# Exploring a minibinder against a thioredoxin-family protein

The starting design is a helical minibinder of 89 residues that rests across strands, loops and a helix of its target, a thiol-disulfide isomerase or thioredoxin from Geodermatophilaceae.

Target: MNLWATWCGPCREEMPLLQDAYVQYGEQVRFLGVDTQDDPEAAGSFLADLDIGYPHVVDPSGQLLRELGVRGLPVTLVLDQTGRVKARSIGQLTADELQQLLGSVLP

Starting design: MSPEDLKRSAASFSPEERRAFVRSAIEMARAPDALEDPESRVAHRLTIELGKALFEPLLESLPEEDRALAREFMEAYLERLRRRAERRQ

Here is the predicted structure of the unmutated complex.
């Protein structure tokens, strides 16, 4: 689960890395993006321009981000099959950090 | 996240994605441990509410007179699972 917005520079910079991971692991790990505090139409255009293939939900009010108690973007949460958060990252991911996050739920 | 936001988002899911996420919602509804951690509770609730929104188009294939009953049944089932998880705290 990745929370992002089009106005968030680090969010935009990391998204190709998430798409590459989706192409590689998308059969084993379910990917979900959350467009947060953003215009849903601007988000849709951005995702289309980058050819992002994993599904997204919109949270224009930012309610989900406030409920998580996190004050910055991007946020990446990795859940196990029971819905428990196994790993999280706040801030722009590197390839190594993303691999470590995914390793928490991959065999 | 509003019901309208979930409904709008659910419309963009493919049939395969919809089925996969509904399955995830059912599995998470059976797993009480996810309710003890604040971040897990938020993520778990989102998955359940998204699963309900993704299930709604399947109800639209039913005759109109059956849709209200089917929604009541789904809501009662998911609420029962949620309450069962809470009793394990």
């Amino acid at each position: 689960m990745n929370l992002w917005a089009t106005w968030c520079g680090p969010c935009r910079e990391e998204m190709p890395l998430l798409q590459d991971a989706y192409v590689q692991y998308g059969e084993q790990v379910r990917f979900l993006g959350v467009d947060t505090q953003d215009d849903p139409e601007a988000a849709g255009s951005f995702l289309a321009d980058l050819d992002i293939g994993y599904p997204h939900v919109v949270d224009p009010s930012g309610q989900l981000l406030r409920e998580l108690g996190v004050r910055g973007l991007p946020v990446t949460l990795v859940l196990d099959q029971t819905g428990r958060v196994k790993a999280r990252s706040i801030g722009q991911l590197t390839a190594d950090e993303l691999q470590q996050l995914l390793g928490s739920v991959l065999p | 996240m509003s019901p309208e936001d979930l409904k709008r988002s659910a419309a963009s899911f493919s049939p395969e994605e919809r089925r996969a996420f509904v399955r995830s919602a059912i599995e998470m509804a059976r797993a009480p441990d996810a309710l003890e951690d604040p971040e897990s509770r938020v993520a778990h609730r989102l998955t359940i509410e998204l699963g309900k929104a993704l299930f709604e188009p399947l109800l639209e294939s039913l005759p109109e007179e059956d849709r209200a009953l089917a929604r009541e049944f789904m809501e009662a089932y998911l609420e029962r699972l949620r309450r069962r998880a809470e009793r394990r705290q």

The binder's M1, S9, F13 and F21 follow the target stretch from P55 to D59, while M28 and A31 meet the target loop around T82. On the binder's third helix, V42, A43, L46 and L50 cover hydrophobic side chains, and E39 and R45 form salt bridges with target R88 and E67, respectively.

All structures, gains, losses and ties here are computed, not measured. Each trial modifies the parent sequence, meaning the best design so far. Residues belong to the binder unless identified as the target's.

## Trial 1: F13L, F21I, E27V, E39R

Problem: Is this binder improved by F13L, F21I, E27V and E39R?

Solution: It appears not; predicted binding worsens. L13 loses target V57, I21 loses target R30 and L32, and R39 puts a positive charge beside target R88 where a salt bridge used to be. Any of these could outweigh V27's closer contact with target Q81.

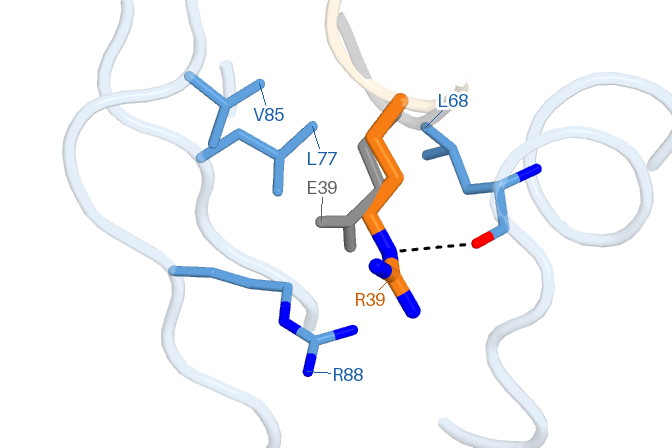
E39R near target L68 and R88, with the old side chain gray, the new one orange and target residues blue. Only one of the repeated predictions is pictured each time, with dashes for its possible hydrogen bonds; some don't hold up in repeat predictions, and the text doesn't count them.

## Trial 2: S9K, R45I

Problem: Does the S9K, R45I variant outperform the parent sequence at binding?

Solution: No, it is predicted to underperform badly, and cannot be placed reliably on the target. In the parent, S9 hydrogen-bonds to the backbone of target V58 and R45 pairs with target E67. Lysine may be too long for the first role, and isoleucine lacks the charge for the second.

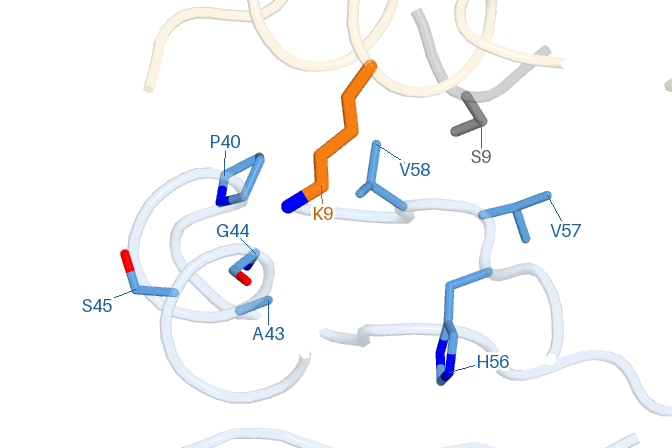
S9K laid onto the parent's pose, near target H56, V57 and V58.

## Trial 3: F21Y

Problem: Does F21Y strengthen binding to the target?

Solution: No, predicted binding stays about the same. This second-helix ring keeps target L32 but gives up target R30 and P55, apparently at little cost. The parent retains F21.

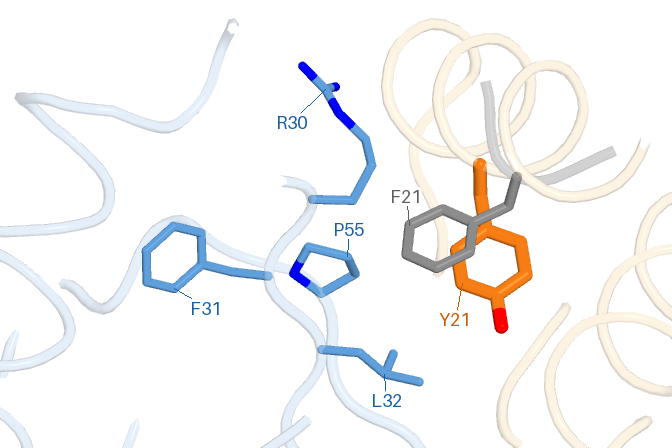
F21Y beside target R30, F31, L32 and P55.

## Trial 4: S9E, F21K, E27L, S40R

Problem: Do S9E, F21K, E27L and S40R improve this binder?

Solution: It appears not; modelled binding falls sharply, and no dependable pose emerges. E27 only grazes the target in the parent, but both serines hydrogen-bond to its backbone and F21 covers target L32. Long, charged side chains plausibly suit those three sites poorly.

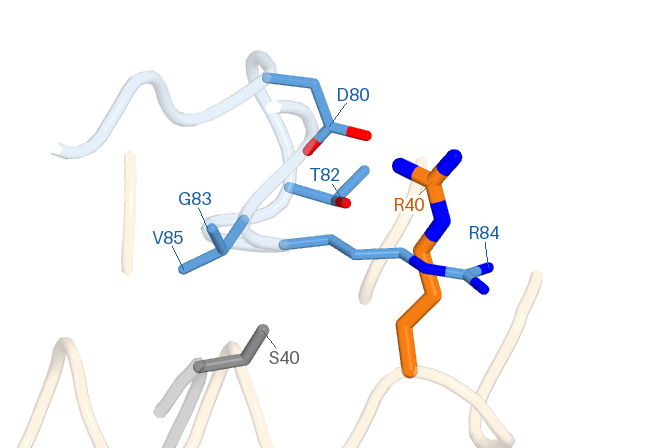
S40R laid onto the parent's pose, near target R84 and V85.

## Trial 5: M1L, E17F, A31E, A43I

Problem: Does the M1L, E17F, A31E, A43I variant bind better than the parent sequence?

Solution: No, it is predicted to underperform. L1 loses target V57, while F17 and E31 keep their partners. I43 additionally reaches target M1 and L68, yet V42 and L50 lose target L64 and L32, suggesting that the added bulk displaces the third helix.

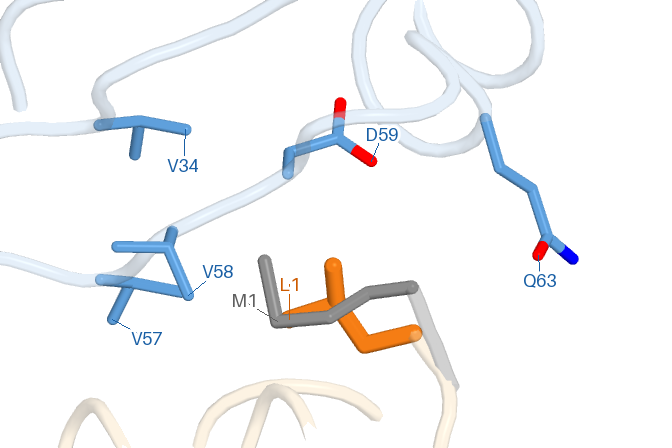
Binder M1L near target V57, D59 and Q63.

## Trial 6: R8V

Problem: Does R8V strengthen binding?

Solution: No, computed binding is essentially unchanged. On the first helix, R8 only brushes target P40 and V58, and valine makes no lasting contact, so there seems little to lose.

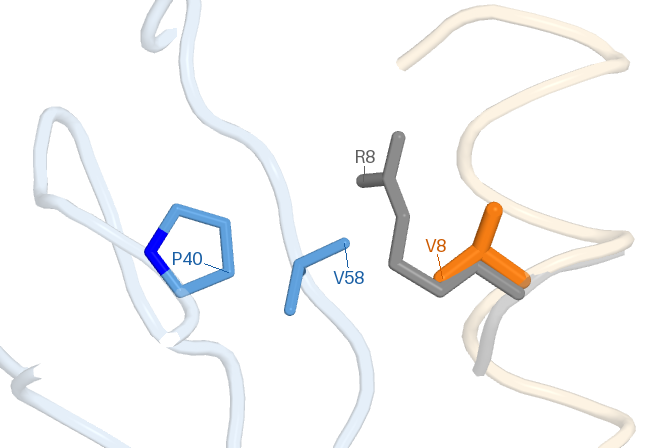
R8V with target P40 and V58.

## Trial 7: F13V

Problem: Is this binder improved by F13V?

Solution: It appears not; predicted binding worsens. The smaller loop residue keeps target P55 but loses target V57, and hydrogen bonds from M1 and S9 disappear. A new salt bridge between E17 and target R30 does not compensate. The ring probably helps seat the whole N-terminal segment.

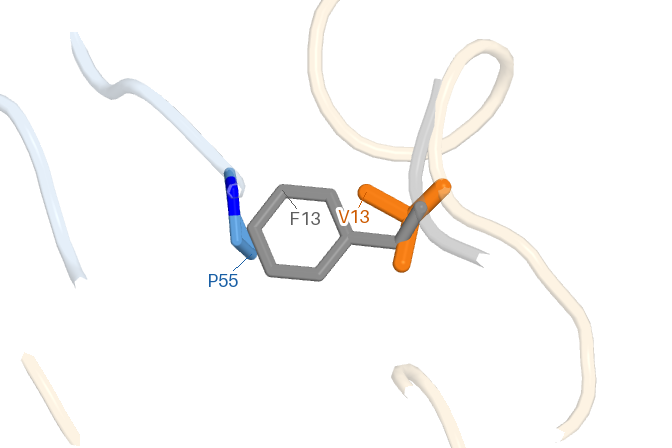
F13V beside target P55, with the old binder laid onto the new pose.

## Trial 8: E39D, A43K

Problem: Does the E39D, A43K variant outperform the parent sequence?

Solution: No, it is expected to bind far more weakly, and its placement is uncertain. Aspartate shortens the reach toward target R88, while lysine brings bulk and charge where alanine meets target L79. Either could contribute.

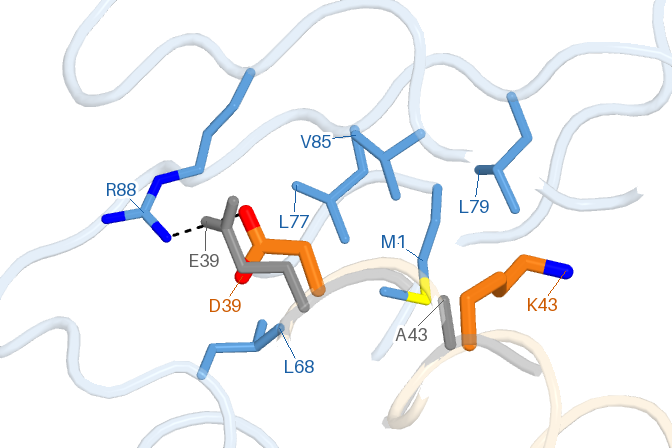
E39D and A43K with target L68, L79 and R88.

## Trial 9: F13L

Problem: Does F13L alone strengthen binding?

Solution: No, predicted binding gets weaker, with no trustworthy pose to inspect. Since valine also falls short, hydrophobicity alone seems insufficient: target P55 and V57 appear to prefer the broad phenylalanine ring.

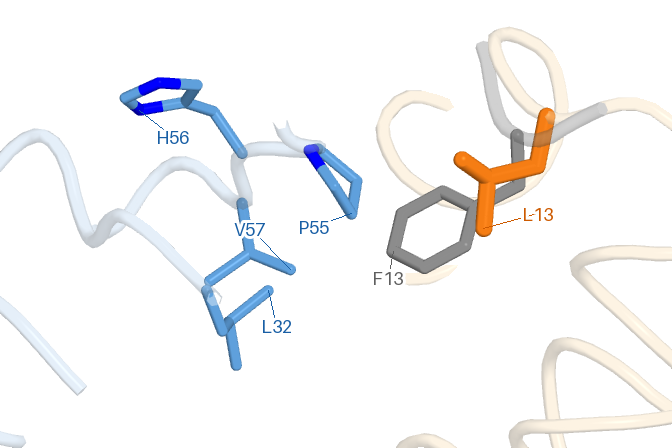
F13L laid onto the parent's pose, near target P55 and V57.

## Trial 10: E39S, H44Q

Problem: Is this binder improved by E39S and H44Q?

Solution: It appears so; predicted binding improves. Where histidine merely grazes target T82, Q44 hydrogen-bonds to its backbone and rests against target G83. S39 gives up the salt bridge to target R88, so the flexible amide is the likelier source of the gain, though it is not tested alone. Both replacements enter the parent sequence.

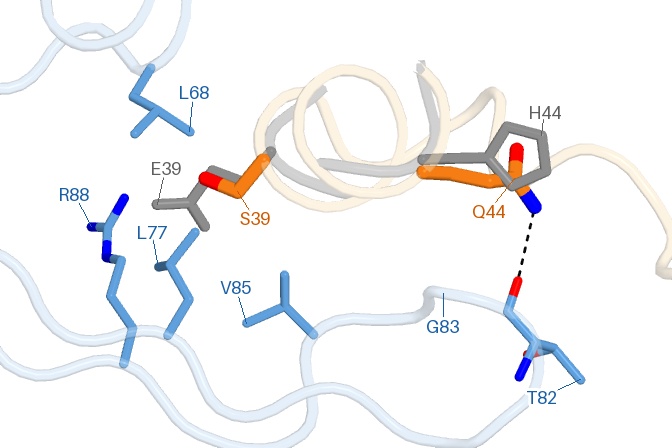
E39S and H44Q with target T82, G83 and R88.

## Trial 11: A31R, L50A

Problem: Does the A31R, L50A variant outperform the new parent sequence?

Solution: No, its computed binding is much weaker. R31 still touches target T82, but A50 no longer reaches target L32 and V57, and Q44 slips off target G83. Uncovering the hydrophobic strand residues is a plausible cause.

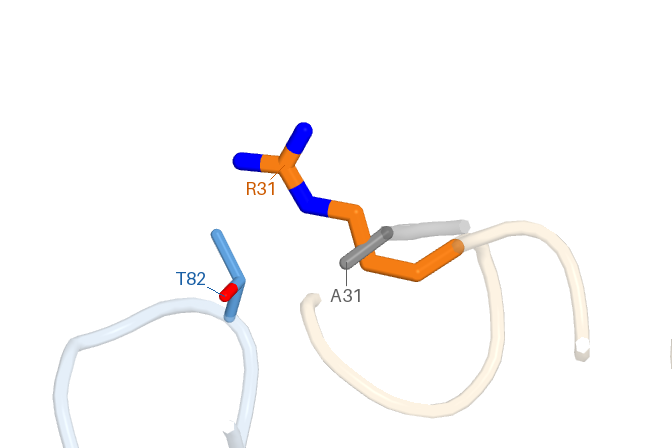
A31R beside target T82.

## Trial 12: D33E

Problem: Does D33E strengthen binding to the target?

Solution: Yes, it strengthens predicted binding and is carried forward. D33 has no stable target contact, whereas the backbones of E33 and P32 hydrogen-bond to target R84. A34 also leans on that arginine, and E36 forms a salt bridge with it. The longer side chain seems to act indirectly, by reshaping the binder's loop.

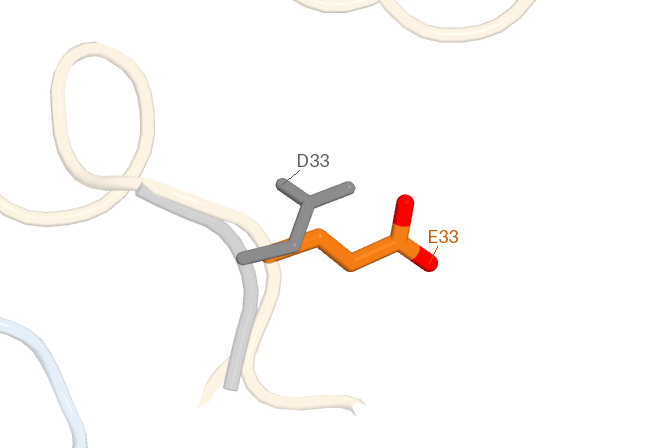
D33E, with no target residue close enough to be drawn.

## Trial 13: A43F

Problem: Is this binder improved by A43F?

Solution: It appears not; modelled binding worsens greatly. The ring touches target M1 and L79, as alanine does in this parent, while binder M1 loses target D59 and F21 loses target P55. Bulk here may pry other parts of the interface apart.

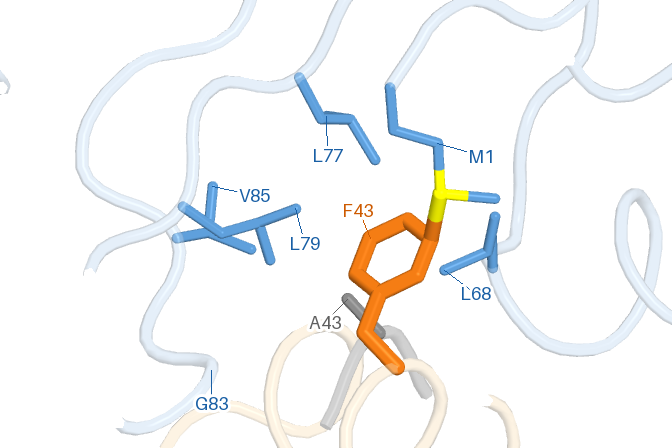
A43F among target M1, L68, L79 and V85.

## Trial 14: E17D, E60A

Problem: Does the E17D, E60A variant outperform the parent sequence?

Solution: No, they are predicted to perform alike. The shorter acid still meets target P55, and position 60 has no regular target contact with either residue. The parent is unchanged.

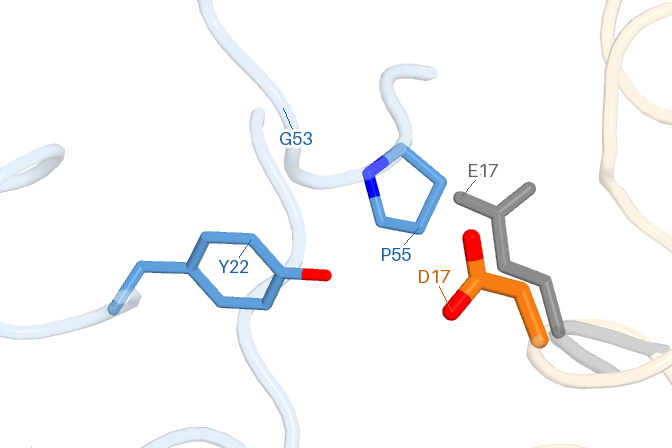
E17D near target Y22, G53 and P55.

## Trial 15: E17D, F21Y, V42I

Problem: Do E17D, F21Y and V42I strengthen binding?

Solution: No, predicted binding gets weaker. D17 keeps target P55 and Y21 adds a hydrogen bond to the backbone of target F31, but I42 loses target L64, and loop residues 32 to 34 release target R84. The earlier ties involving E17D and F21Y cast suspicion on V42I, although the combination could be responsible.

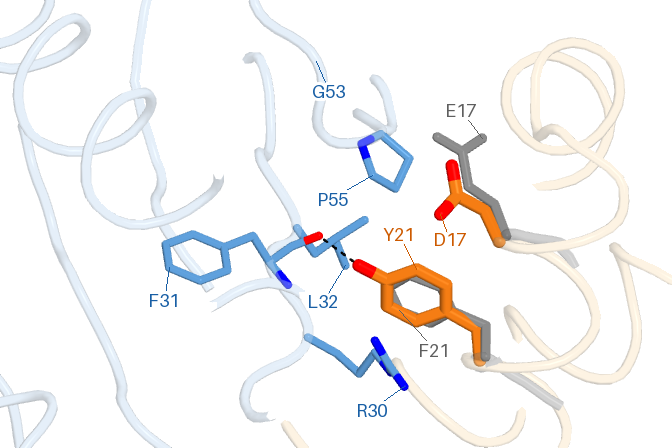
F21Y and E17D with target R30, F31, L32 and P55.

## Trial 16: E17D, S24I, S39E, E86R

Problem: Is this binder improved by E17D, S24I, S39E and E86R?

Solution: It appears so; computed binding improves, and all four are kept. I24 lies against target R30, which serine hardly reaches, and E39 restores the salt bridge to target R88. D17 stays on target P55, and R86 makes no consistent contact. Better packing and charge pairing are reasonable explanations, but their shares are unknown.

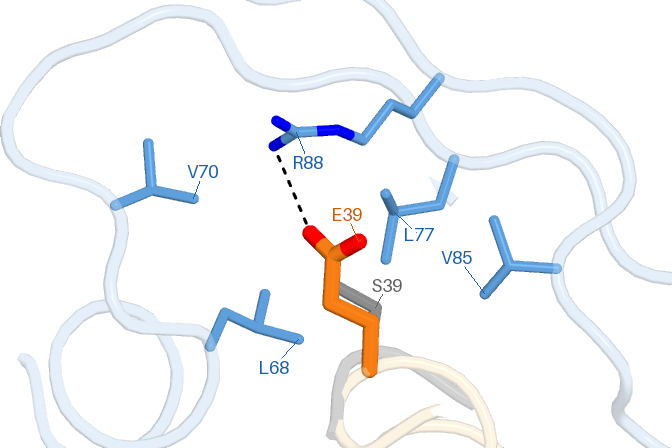
S39E near target L68, V85 and R88.

## Trial 17: M1Q, Q44D

Problem: Does the M1Q, Q44D variant outperform the parent sequence?

Solution: No, it is predicted to bind far worse and finds no convincing pose. Glutamine is probably too polar to replace methionine against target V57 and L64. Aspartate is shorter than Q44 and lacks its hydrogen-bond donor, which could break the link to the backbone of target T82.

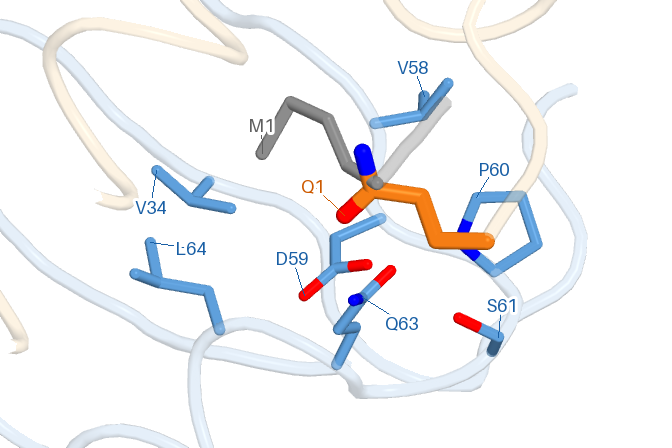
Binder M1Q near target D59, Q63 and L64.

## Trial 18: A34P, E36D, P63A

Problem: Do A34P, E36D and P63A strengthen binding?

Solution: Yes, predicted binding strengthens, and all three join the parent sequence. P34 settles against target R84, a contact A34 lacks in this parent, while D36 preserves the salt bridge to it. Position 63 remains outside the interface. Proline may stiffen the loop in a useful shape, though its effect is not isolated.

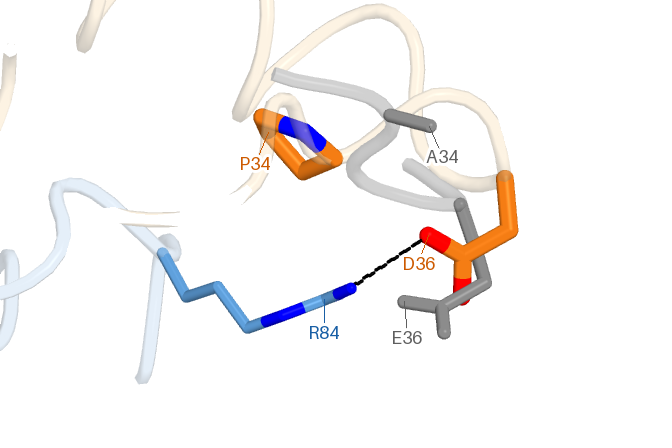
E36D and A34P beside target R84.

## Trial 19: D5P, E39L

Problem: Is this binder improved by D5P and E39L?

Solution: It appears not; predicted binding worsens. L39 trades the salt bridge with target R88 for hydrophobic contact with target L68, L77 and V85. P5 removes a like charge near target D59 but may distort the first helix, which would explain why M1 loses its hydrogen bonds to target D59 and Q63.

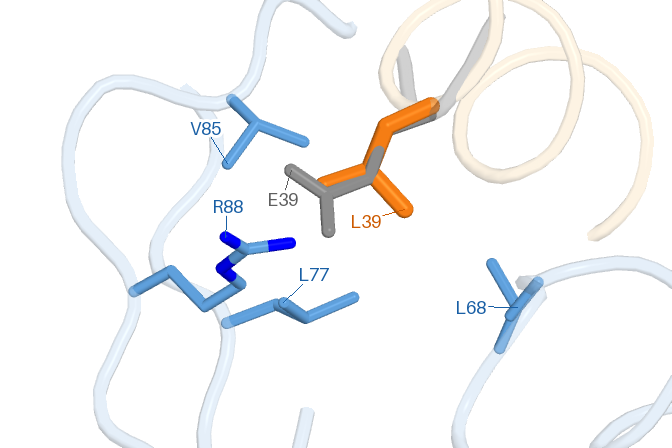
E39L among target L68, L77, V85 and R88.

## The resulting design and what the target wants

The best design comes from trial 18 and is predicted to bind far better than the start, with a confidently modelled interface. It carries E17D, S24I, D33E, A34P, E36D, H44Q, P63A and E86R.

Final design: MSPEDLKRSAASFSPEDRRAFVRIAIEMARAPEPLDDPESRVAQRLTIELGKALFEPLLESLAEEDRALAREFMEAYLERLRRRARRRQ

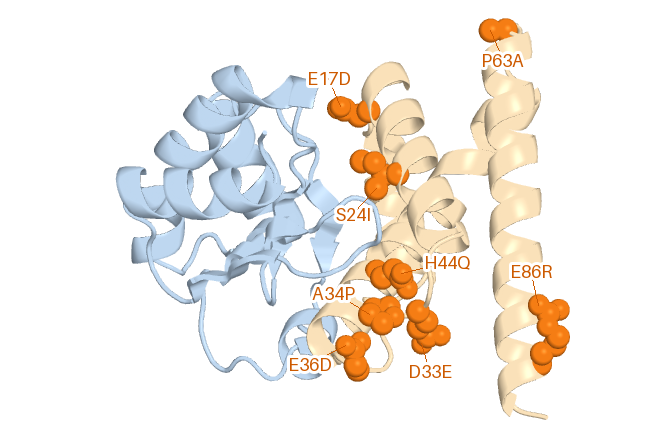
The final complex, with the target pale blue, the binder pale orange and side chains that differ from the start as orange spheres.

The predictions favor hydrophobic cover for target L32, P55 and V57, supplied by binder M1, F13, F21 and L50. Phenylalanine beats valine and leucine at 13, while 21 tolerates tyrosine as a lone replacement. Small residues are favored at the close approaches: alanine at 43 and, less certainly, hydrogen-bonding serines at 9 and 40.

Around that core, the predictions favor a loop that engages target R84, with glutamate at 33, proline at 34 and an acid at 36. They also favor I24 against target R30, Q44 at the backbone of target T82, and E39 and R45 opposite target R88 and E67, although the salt bridge at 39 appears dispensable. Of these surrounding choices, only E33 is tested alone.

The replacements to avoid, by these predictions, are bulk at 43 and smaller aliphatic residues at 13. Combined trials also warn against long charged residues at 9, 21 or 40, a polar residue at 1, proline at 5, aspartate at 44 and a trimmed side chain at 50.